An arginine on the target, an SCP2 domain-containing protein from Actinomycetota, marked one edge of the binding site, beside a patch of leucines and isoleucines. A helical minibinder of 92 residues was modelled against this surface. Nothing was measured in the laboratory: all structures and effects on binding were computed predictions.

Target sequence: MPQFLSPQWLTALNQAATQHPGLDDHQKPLTVGYRITDGPHWCIAFTPGAVQVLTDPTPDQDVWFITDRHTASQMAAGTLDPLAAIIDGSMTLGGDPRRLTENQAVADQLSSLLADVPQD

Starting binder: DDEAEELIKMLRELAKKSKGTVKKRLEFLIKFFIEYSKIFKSGDEKKIDKLFSKYSWVLVKILKRLSKYEEVKDIVRKIKEFLEKHGIKVNN

Structure prediction before any mutation:
Amino acid sequence: MPQFLSPQWLTALNQAATQHPGLDDHQKPLTVGYRITDGPHWCIAFTPGAVQVLTDPTPDQDVWFITDRHTASQMAAGTLDPLAAIIDGSMTLGGDPRRLTENQAVADQLSSLLADVPQD
Amino acid sequence: DDEAEELIKMLRELAKKSKGTVKKRLEFLIKFFIEYSKIFKSGDEKKIDKLFSKYSWVLVKILKRLSKYEEVKDIVRKIKEFLEKHGIKVNN
Repeated sequence: MPQFLSPQWLTALNQAATQHPGLDDHQKPLTVGYRITDGPHWCIAFTPGAVQVLTDPTPDQDVWFITDRHTASQMAAGTLDPLAAIIDGSMTLGGDPRRLTENQAVADQLSSLLADVPQD
Repeated sequence: DDEAEELIKMLRELAKKSKGTVKKRLEFLIKFFIEYSKIFKSGDEKKIDKLFSKYSWVLVKILKRLSKYEEVKDIVRKIKEFLEKHGIKVNN
């Protein structure tokens, strides 16, 4: 199993992403960033019919989550609720979070995708 | 803004009676409305729009989590209506 936040973990995340439907044909592309301050940066690009994980170069991002390895590990382990992390300030949002609020299908695909990747 | 100040007052009363995650969520809402009131008094509509953009995802999540508690249903409804006036849909 790939180690959480390793290059192999990101490759596995991208493999899992190909199994998601992406956006409907009429929808505008949407890119969600993840910025681990003491770790990797990546984004997840949603386009009609496709979902891709991109690491270098990352395109312009519409909205992004900023946190650190410790906080990300607690959330991945299920010991920290992402909402609690935002409320206590250990994770912040940048860009335009309305893009996520307005698109529940993207929010659902993000949740499913991050839950599907095995980790040690 | 008289509506925001009334919401702050109601939220403070409820937060005093609350514990745990419910209390923390109510306190976050108080912080939001205090910031809204400051920007509203300044008259800067661009800053108001940016404030709602910044907090939209978190506010929707907080209201969904709070909606299961009977003791806060009225304030949740009022805040949903407030957010909808500012272009933020809160579904269930």

The binder's third helix supplied most of the starting interface. Its D49 formed a salt bridge with that arginine, target R98, while S53 hydrogen-bonded to target D96, and S56 to target T101 and the R98 backbone. Further along, binder W57, V58, K61 and I62 covered the hydrophobic patch of target L83, I86, I87, L93 and L100. Binder V60 rested on target T101, binder R65 paired with target D81, and F28 reached from the second helix to target I87.

All edits were to the binder, and each round was compared with the parent sequence, the best design up to that point.

## Round 1

With F28V/D49E, predicted affinity fell sharply. The binder could no longer be placed reliably. Valine may have been too short to reach target I87 as F28 had, and the longer glutamate may have shifted the salt bridge to target R98.

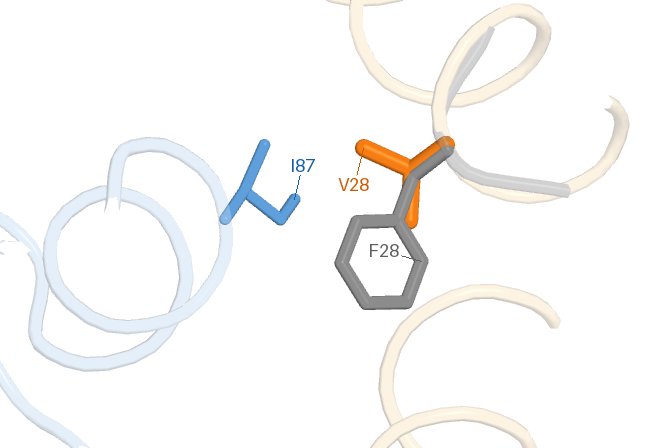
Binder F28V overlaid on the parent pose by target I87, with the old side chain gray, the new one orange and target residues blue. Dashes in these pictures mark polar contacts in a single prediction; a bond that most other predictions lack is treated as absent in the text.

## Round 2

E45K/R65Q made predicted binding weaker. Binder position 45 had no lasting contact either way. Neutral Q65 still lay against target L83 but lost the salt bridge to target D81, which binder R25 took over. The bridge from binder D49 to target R98 also disappeared, so poorer charge pairing was a plausible cause.

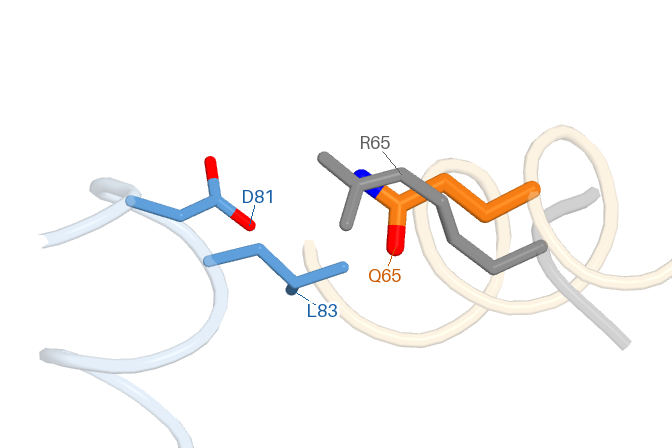
Binder R65Q with target D81 and L83.

## Round 3

F28L/K54N was far less likely to bind, by the model, and no dependable complex emerged. Leucine kept position 28 hydrophobic but removed the flat ring that had met target I87. Binder K54 had only grazed target P97, making the ring the likelier loss, though the edits were not separated.

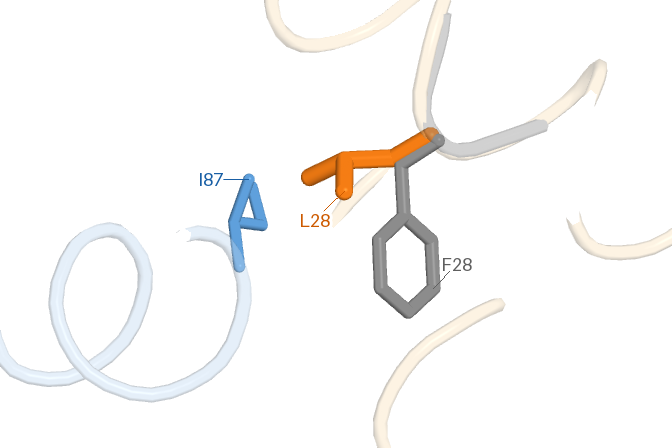
Binder F28L superimposed on the parent pose, beside target I87.

## Round 4

D49N/V60A was predicted to destabilize the complex greatly, leaving its geometry uncertain. Asparagine lacked the charge that had paired with target R98, and alanine lacked the branches with which valine had touched target T101. Either loss could have mattered.

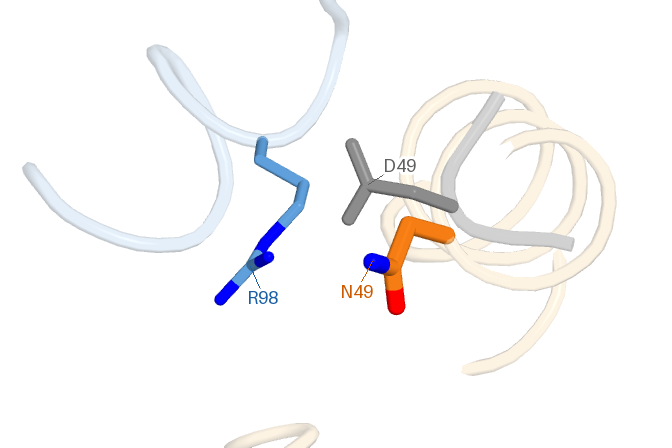
Binder D49N with target R98.

## Round 5

Predicted affinity fell with M10E/S53D. Position 10, in the binder's first helix, made no steady contact before or after. D53 traded serine's hydrogen bond to target D96 for a salt bridge to target R98, while binder D49 lost its own. The new acid probably competed for the arginine and may have repelled D96.

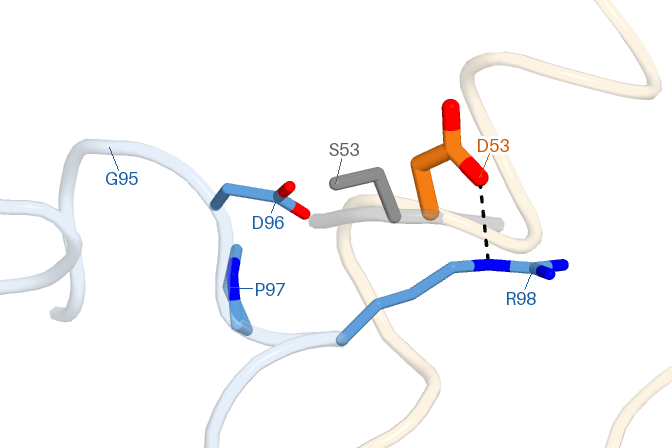
Binder S53D with target G95, D96, P97 and R98.

## Round 6

After S56N/W57Y, predicted binding was much weaker, with no reliable docking arrangement. Asparagine may have been too large to reproduce serine's hydrogen bonds to target R98 and T101. Tyrosine also brought a hydroxyl to where tryptophan had lain among target I86, L93 and L100.

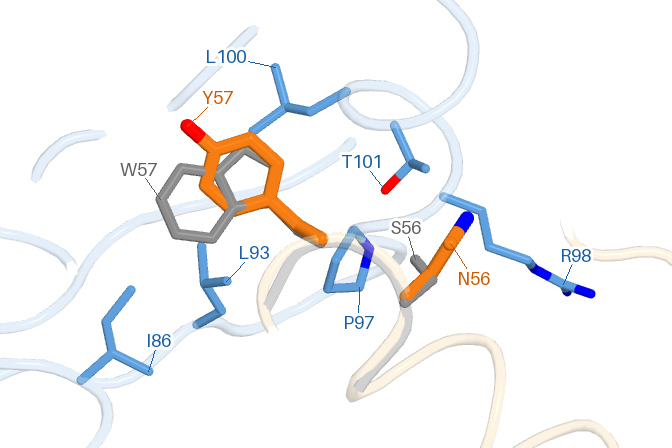
Binder S56N/W57Y overlaid on the parent pose, with target I86, L93, R98, L100 and T101.

## Round 7

V58Y/R65K lowered predicted affinity steeply, and the binder's placement became unclear. Tyrosine may have crowded the spot where valine met target I86. Lysine kept the positive charge but lacked arginine's reach and forked tip, which perhaps suited target D81 better.

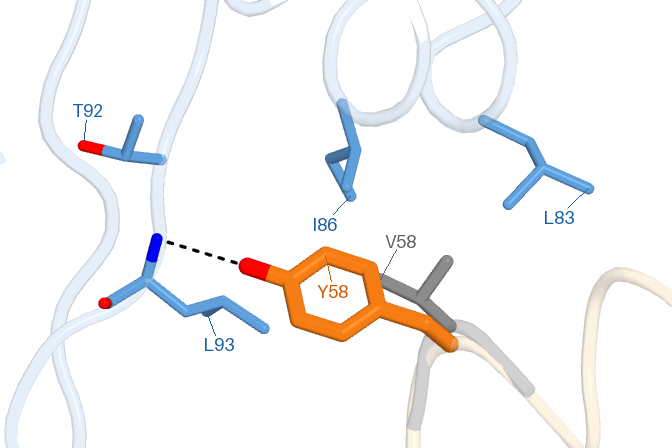
Binder V58Y with target L83, I86, T92 and L93.

## Round 8

F28Y/S53A left predicted affinity about level and was not carried forward. Y28 leaned on target I87 as phenylalanine had, consistent with a preference for a six-membered aromatic ring. A53 still touched target R98 but lost the hydrogen bond to target D96, suggesting that bond was dispensable, unless tyrosine compensated.

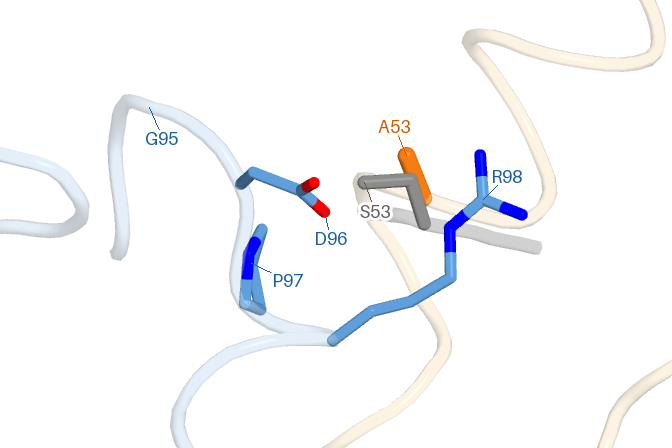
Binder S53A with target G95, D96, P97 and R98.

## Round 9

The model rated K24Y/F28M much less likely to bind and gave no trustworthy complex. Both edits lay in the second helix near target I87, which K24 had only brushed. Flexible methionine may have been a poor substitute for the ring, or tyrosine too bulky at position 24.

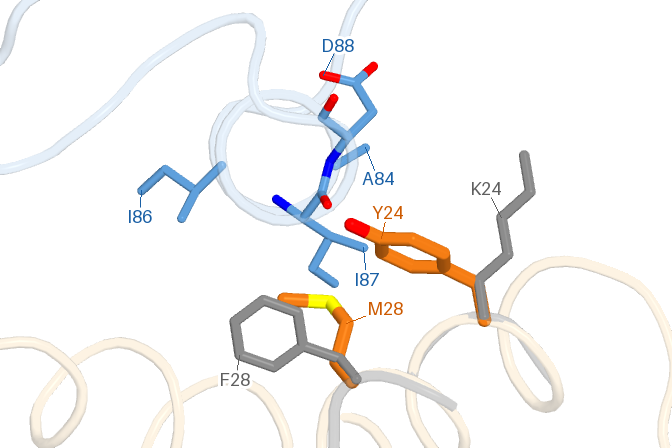
Binder K24Y/F28M placed on the parent pose, with target A84, I86, I87 and D88.

## Round 10

F28H/I88F brought a large fall in predicted affinity, and the binding mode was unresolved. Histidine, although aromatic, offered target I87 a smaller, more polar ring. The binder's loop residue I88 had made only glancing contact with target T101, so the effect of enlarging it was unclear.

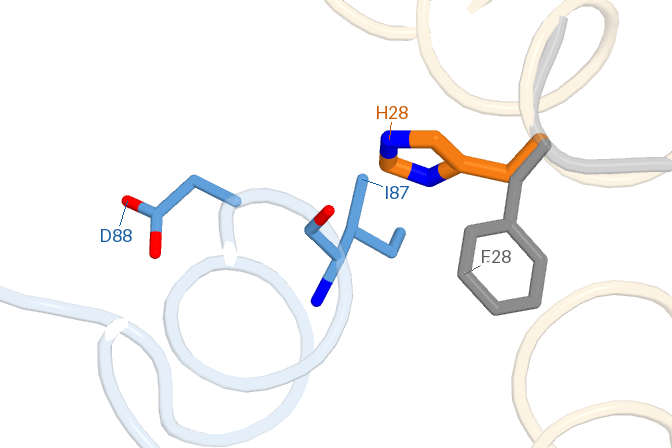
Binder F28H overlaid on the parent pose, with target I87 and D88.

## Round 11

Predicted binding was far weaker for D49N/V58D, which found no convincing position on the target. The charge facing target R98 was again removed. Aspartate also put a carboxylate where valine had met target I86, and burying a charge against hydrocarbon was probably costly.

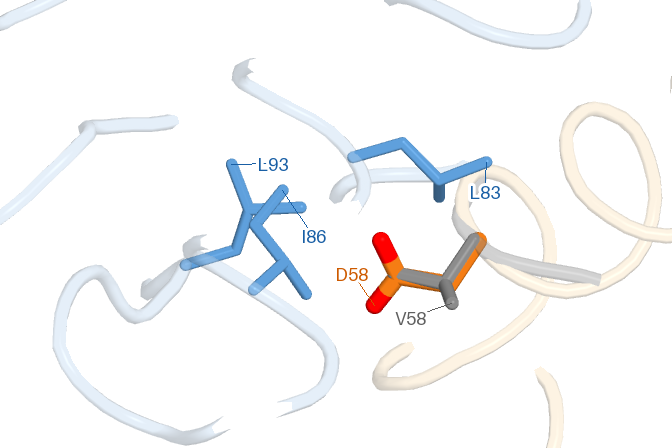
Binder V58D superimposed on the parent pose, with target L83, I86 and L93.

## Round 12

K54R/S56L was predicted to destabilize the complex severely, and no new contacts could be assigned. Arginine was a conservative change at a position that only skimmed target P97. Leucine seemed the likelier cause, since it added bulk and removed the hydroxyl suited to bonding with target T101 and the R98 backbone.

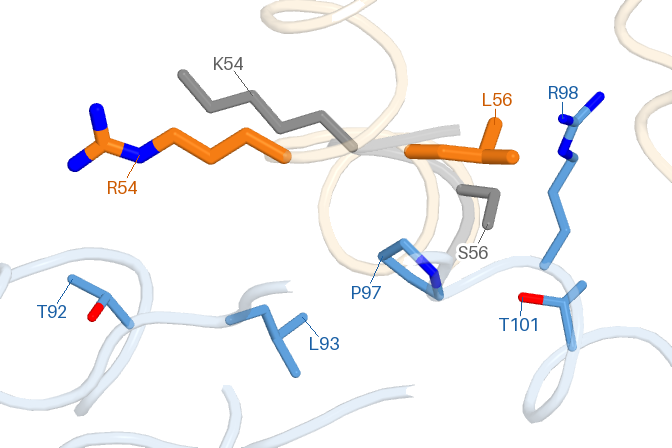
Binder K54R/S56L with target L93, P97, R98 and T101.

## Round 13

With V58T/K61M, predicted affinity rose, and the variant became the parent sequence. Threonine, shaped much like valine, stayed against target I86. Methionine kept lysine's contact with target L83 without bringing a charge to that hydrophobic surface. Elsewhere, binder R25 gained a salt bridge to target D81, and binder K64 a hydrogen bond to target Q104. Neither edit could be credited alone.

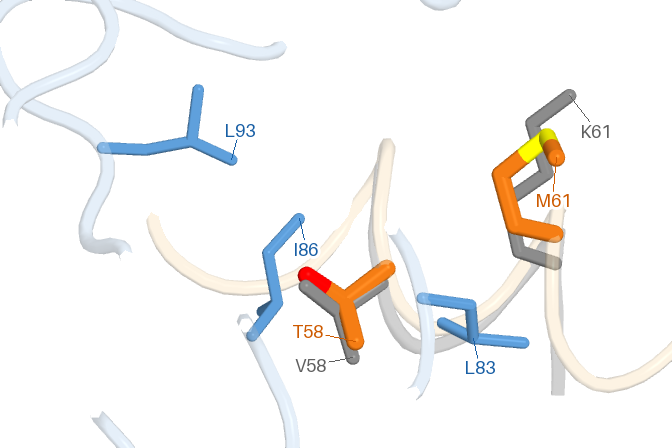
Binder V58T/K61M with target L83, I86 and L93.

## Round 14

K64N/K89T made no appreciable difference to predicted binding, so the parent sequence stood. The shorter N64 lost the hydrogen bond to target Q104, while binder loop position 89 remained in marginal contact with target T101. That hydrogen bond apparently contributed little.

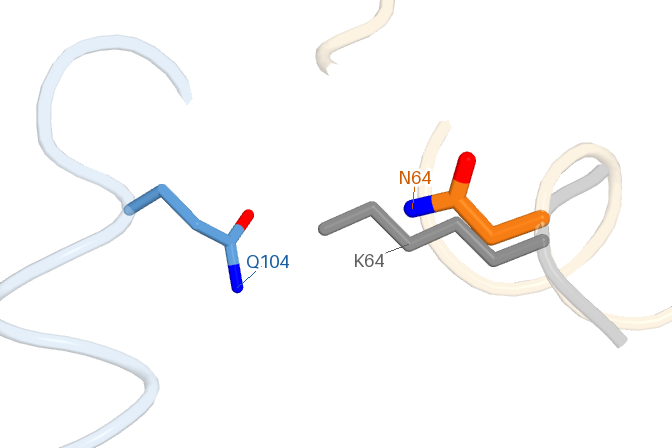
Binder K64N with target Q104.

## Round 15

I62M/R65E was much less likely to bind, by the model. M62 kept contact with target I87 but left target L83. E65 scarcely reached L83 and lost the salt bridge to target D81. Placing one acid near another plausibly added repulsion to the loss of packing.

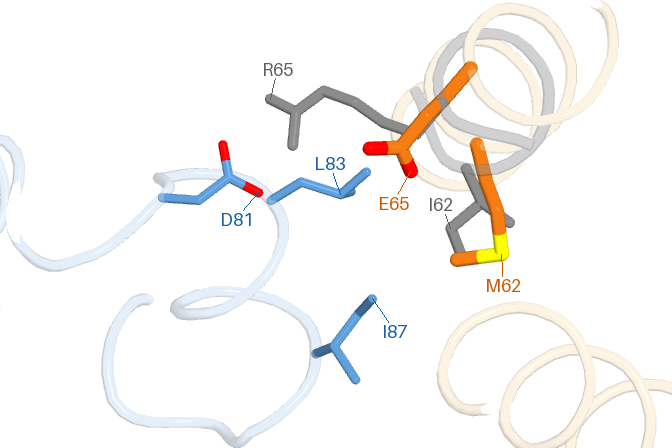
Binder I62M/R65E with target D81, L83 and I87.

## Round 16

W57L/S67A was predicted to stabilize the complex, and both edits joined the parent sequence. Leucine retained tryptophan's contacts with target L93 and L100 and its backbone hydrogen bond to target T101, and also reached target F65. Binder M61 extended onto target I86. The smaller side chain perhaps seated better, although alanine at position 67, which had no steady target contact, may have helped by favoring the helix.

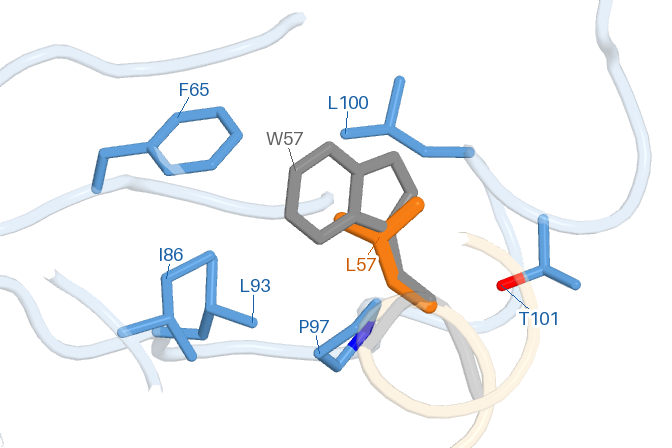
Binder W57L with target F65, I86, L93, L100 and T101.

## Round 17

Predicted affinity dropped heavily with S56A/M61H, and the model could not orient the binder with confidence. Alanine had no hydroxyl to offer target R98 and T101. Histidine, more rigid and polar than methionine, probably fitted target L83 and I86 less well.

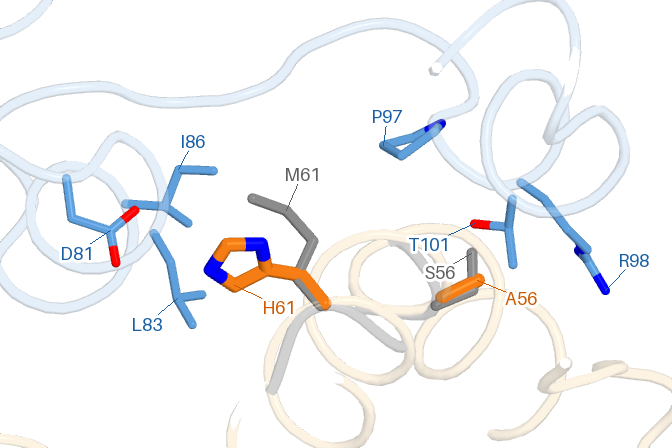
Binder S56A/M61H overlaid on the parent pose, with target L83, I86, R98 and T101.

## Round 18

R25Q/I62T gave stronger predicted binding and was kept. In the second helix, Q25 stayed on target L83 but gave up the salt bridge to target D81, which still paired with binder R65. The smaller T62 only lightly touched target L83 and I87, where isoleucine had packed. These reduced contacts did not explain the gain.

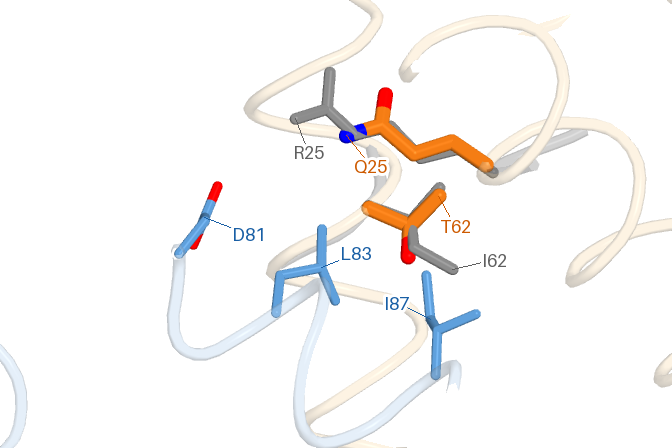
Binder R25Q/I62T with target D81, L83 and I87.

## What the predictions favored

The best design carried R25Q/W57L/V58T/K61M/I62T/S67A, and its predicted binding was far stronger than that of the starting binder.

Final binder: DDEAEELIKMLRELAKKSKGTVKKQLEFLIKFFIEYSKIFKSGDEKKIDKLFSKYSLTLVMTLKRLAKYEEVKDIVRKIKEFLEKHGIKVNN

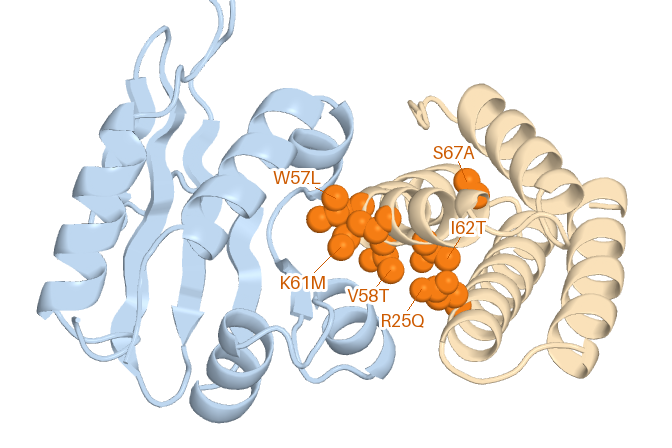
The final complex, with the target pale blue, the binder pale orange and side chains changed from the start as orange spheres.

Because edits came in pairs, preferences at single positions remained inferences. Over the target's hydrophobic patch, the predictions favored uncharged binder side chains of moderate size: leucine at 57 against F65, L93 and L100, a small branched residue at 58 against I86, and methionine at 61 across P82, L83 and I86. Target I87 was best served by phenylalanine or tyrosine at binder position 28.

Around that core, they favored three polar anchors on the binder: D49 for target R98, S56 for target T101 and the R98 backbone, and R65 for target D81. The hydrogen bonds from binder positions 53 and 64 appeared optional, as did close packing at 62. The changes to avoid, by the model, were replacing those anchors, removing the six-membered ring at 28, putting bulk or charge at 58, and adding an acid at 53.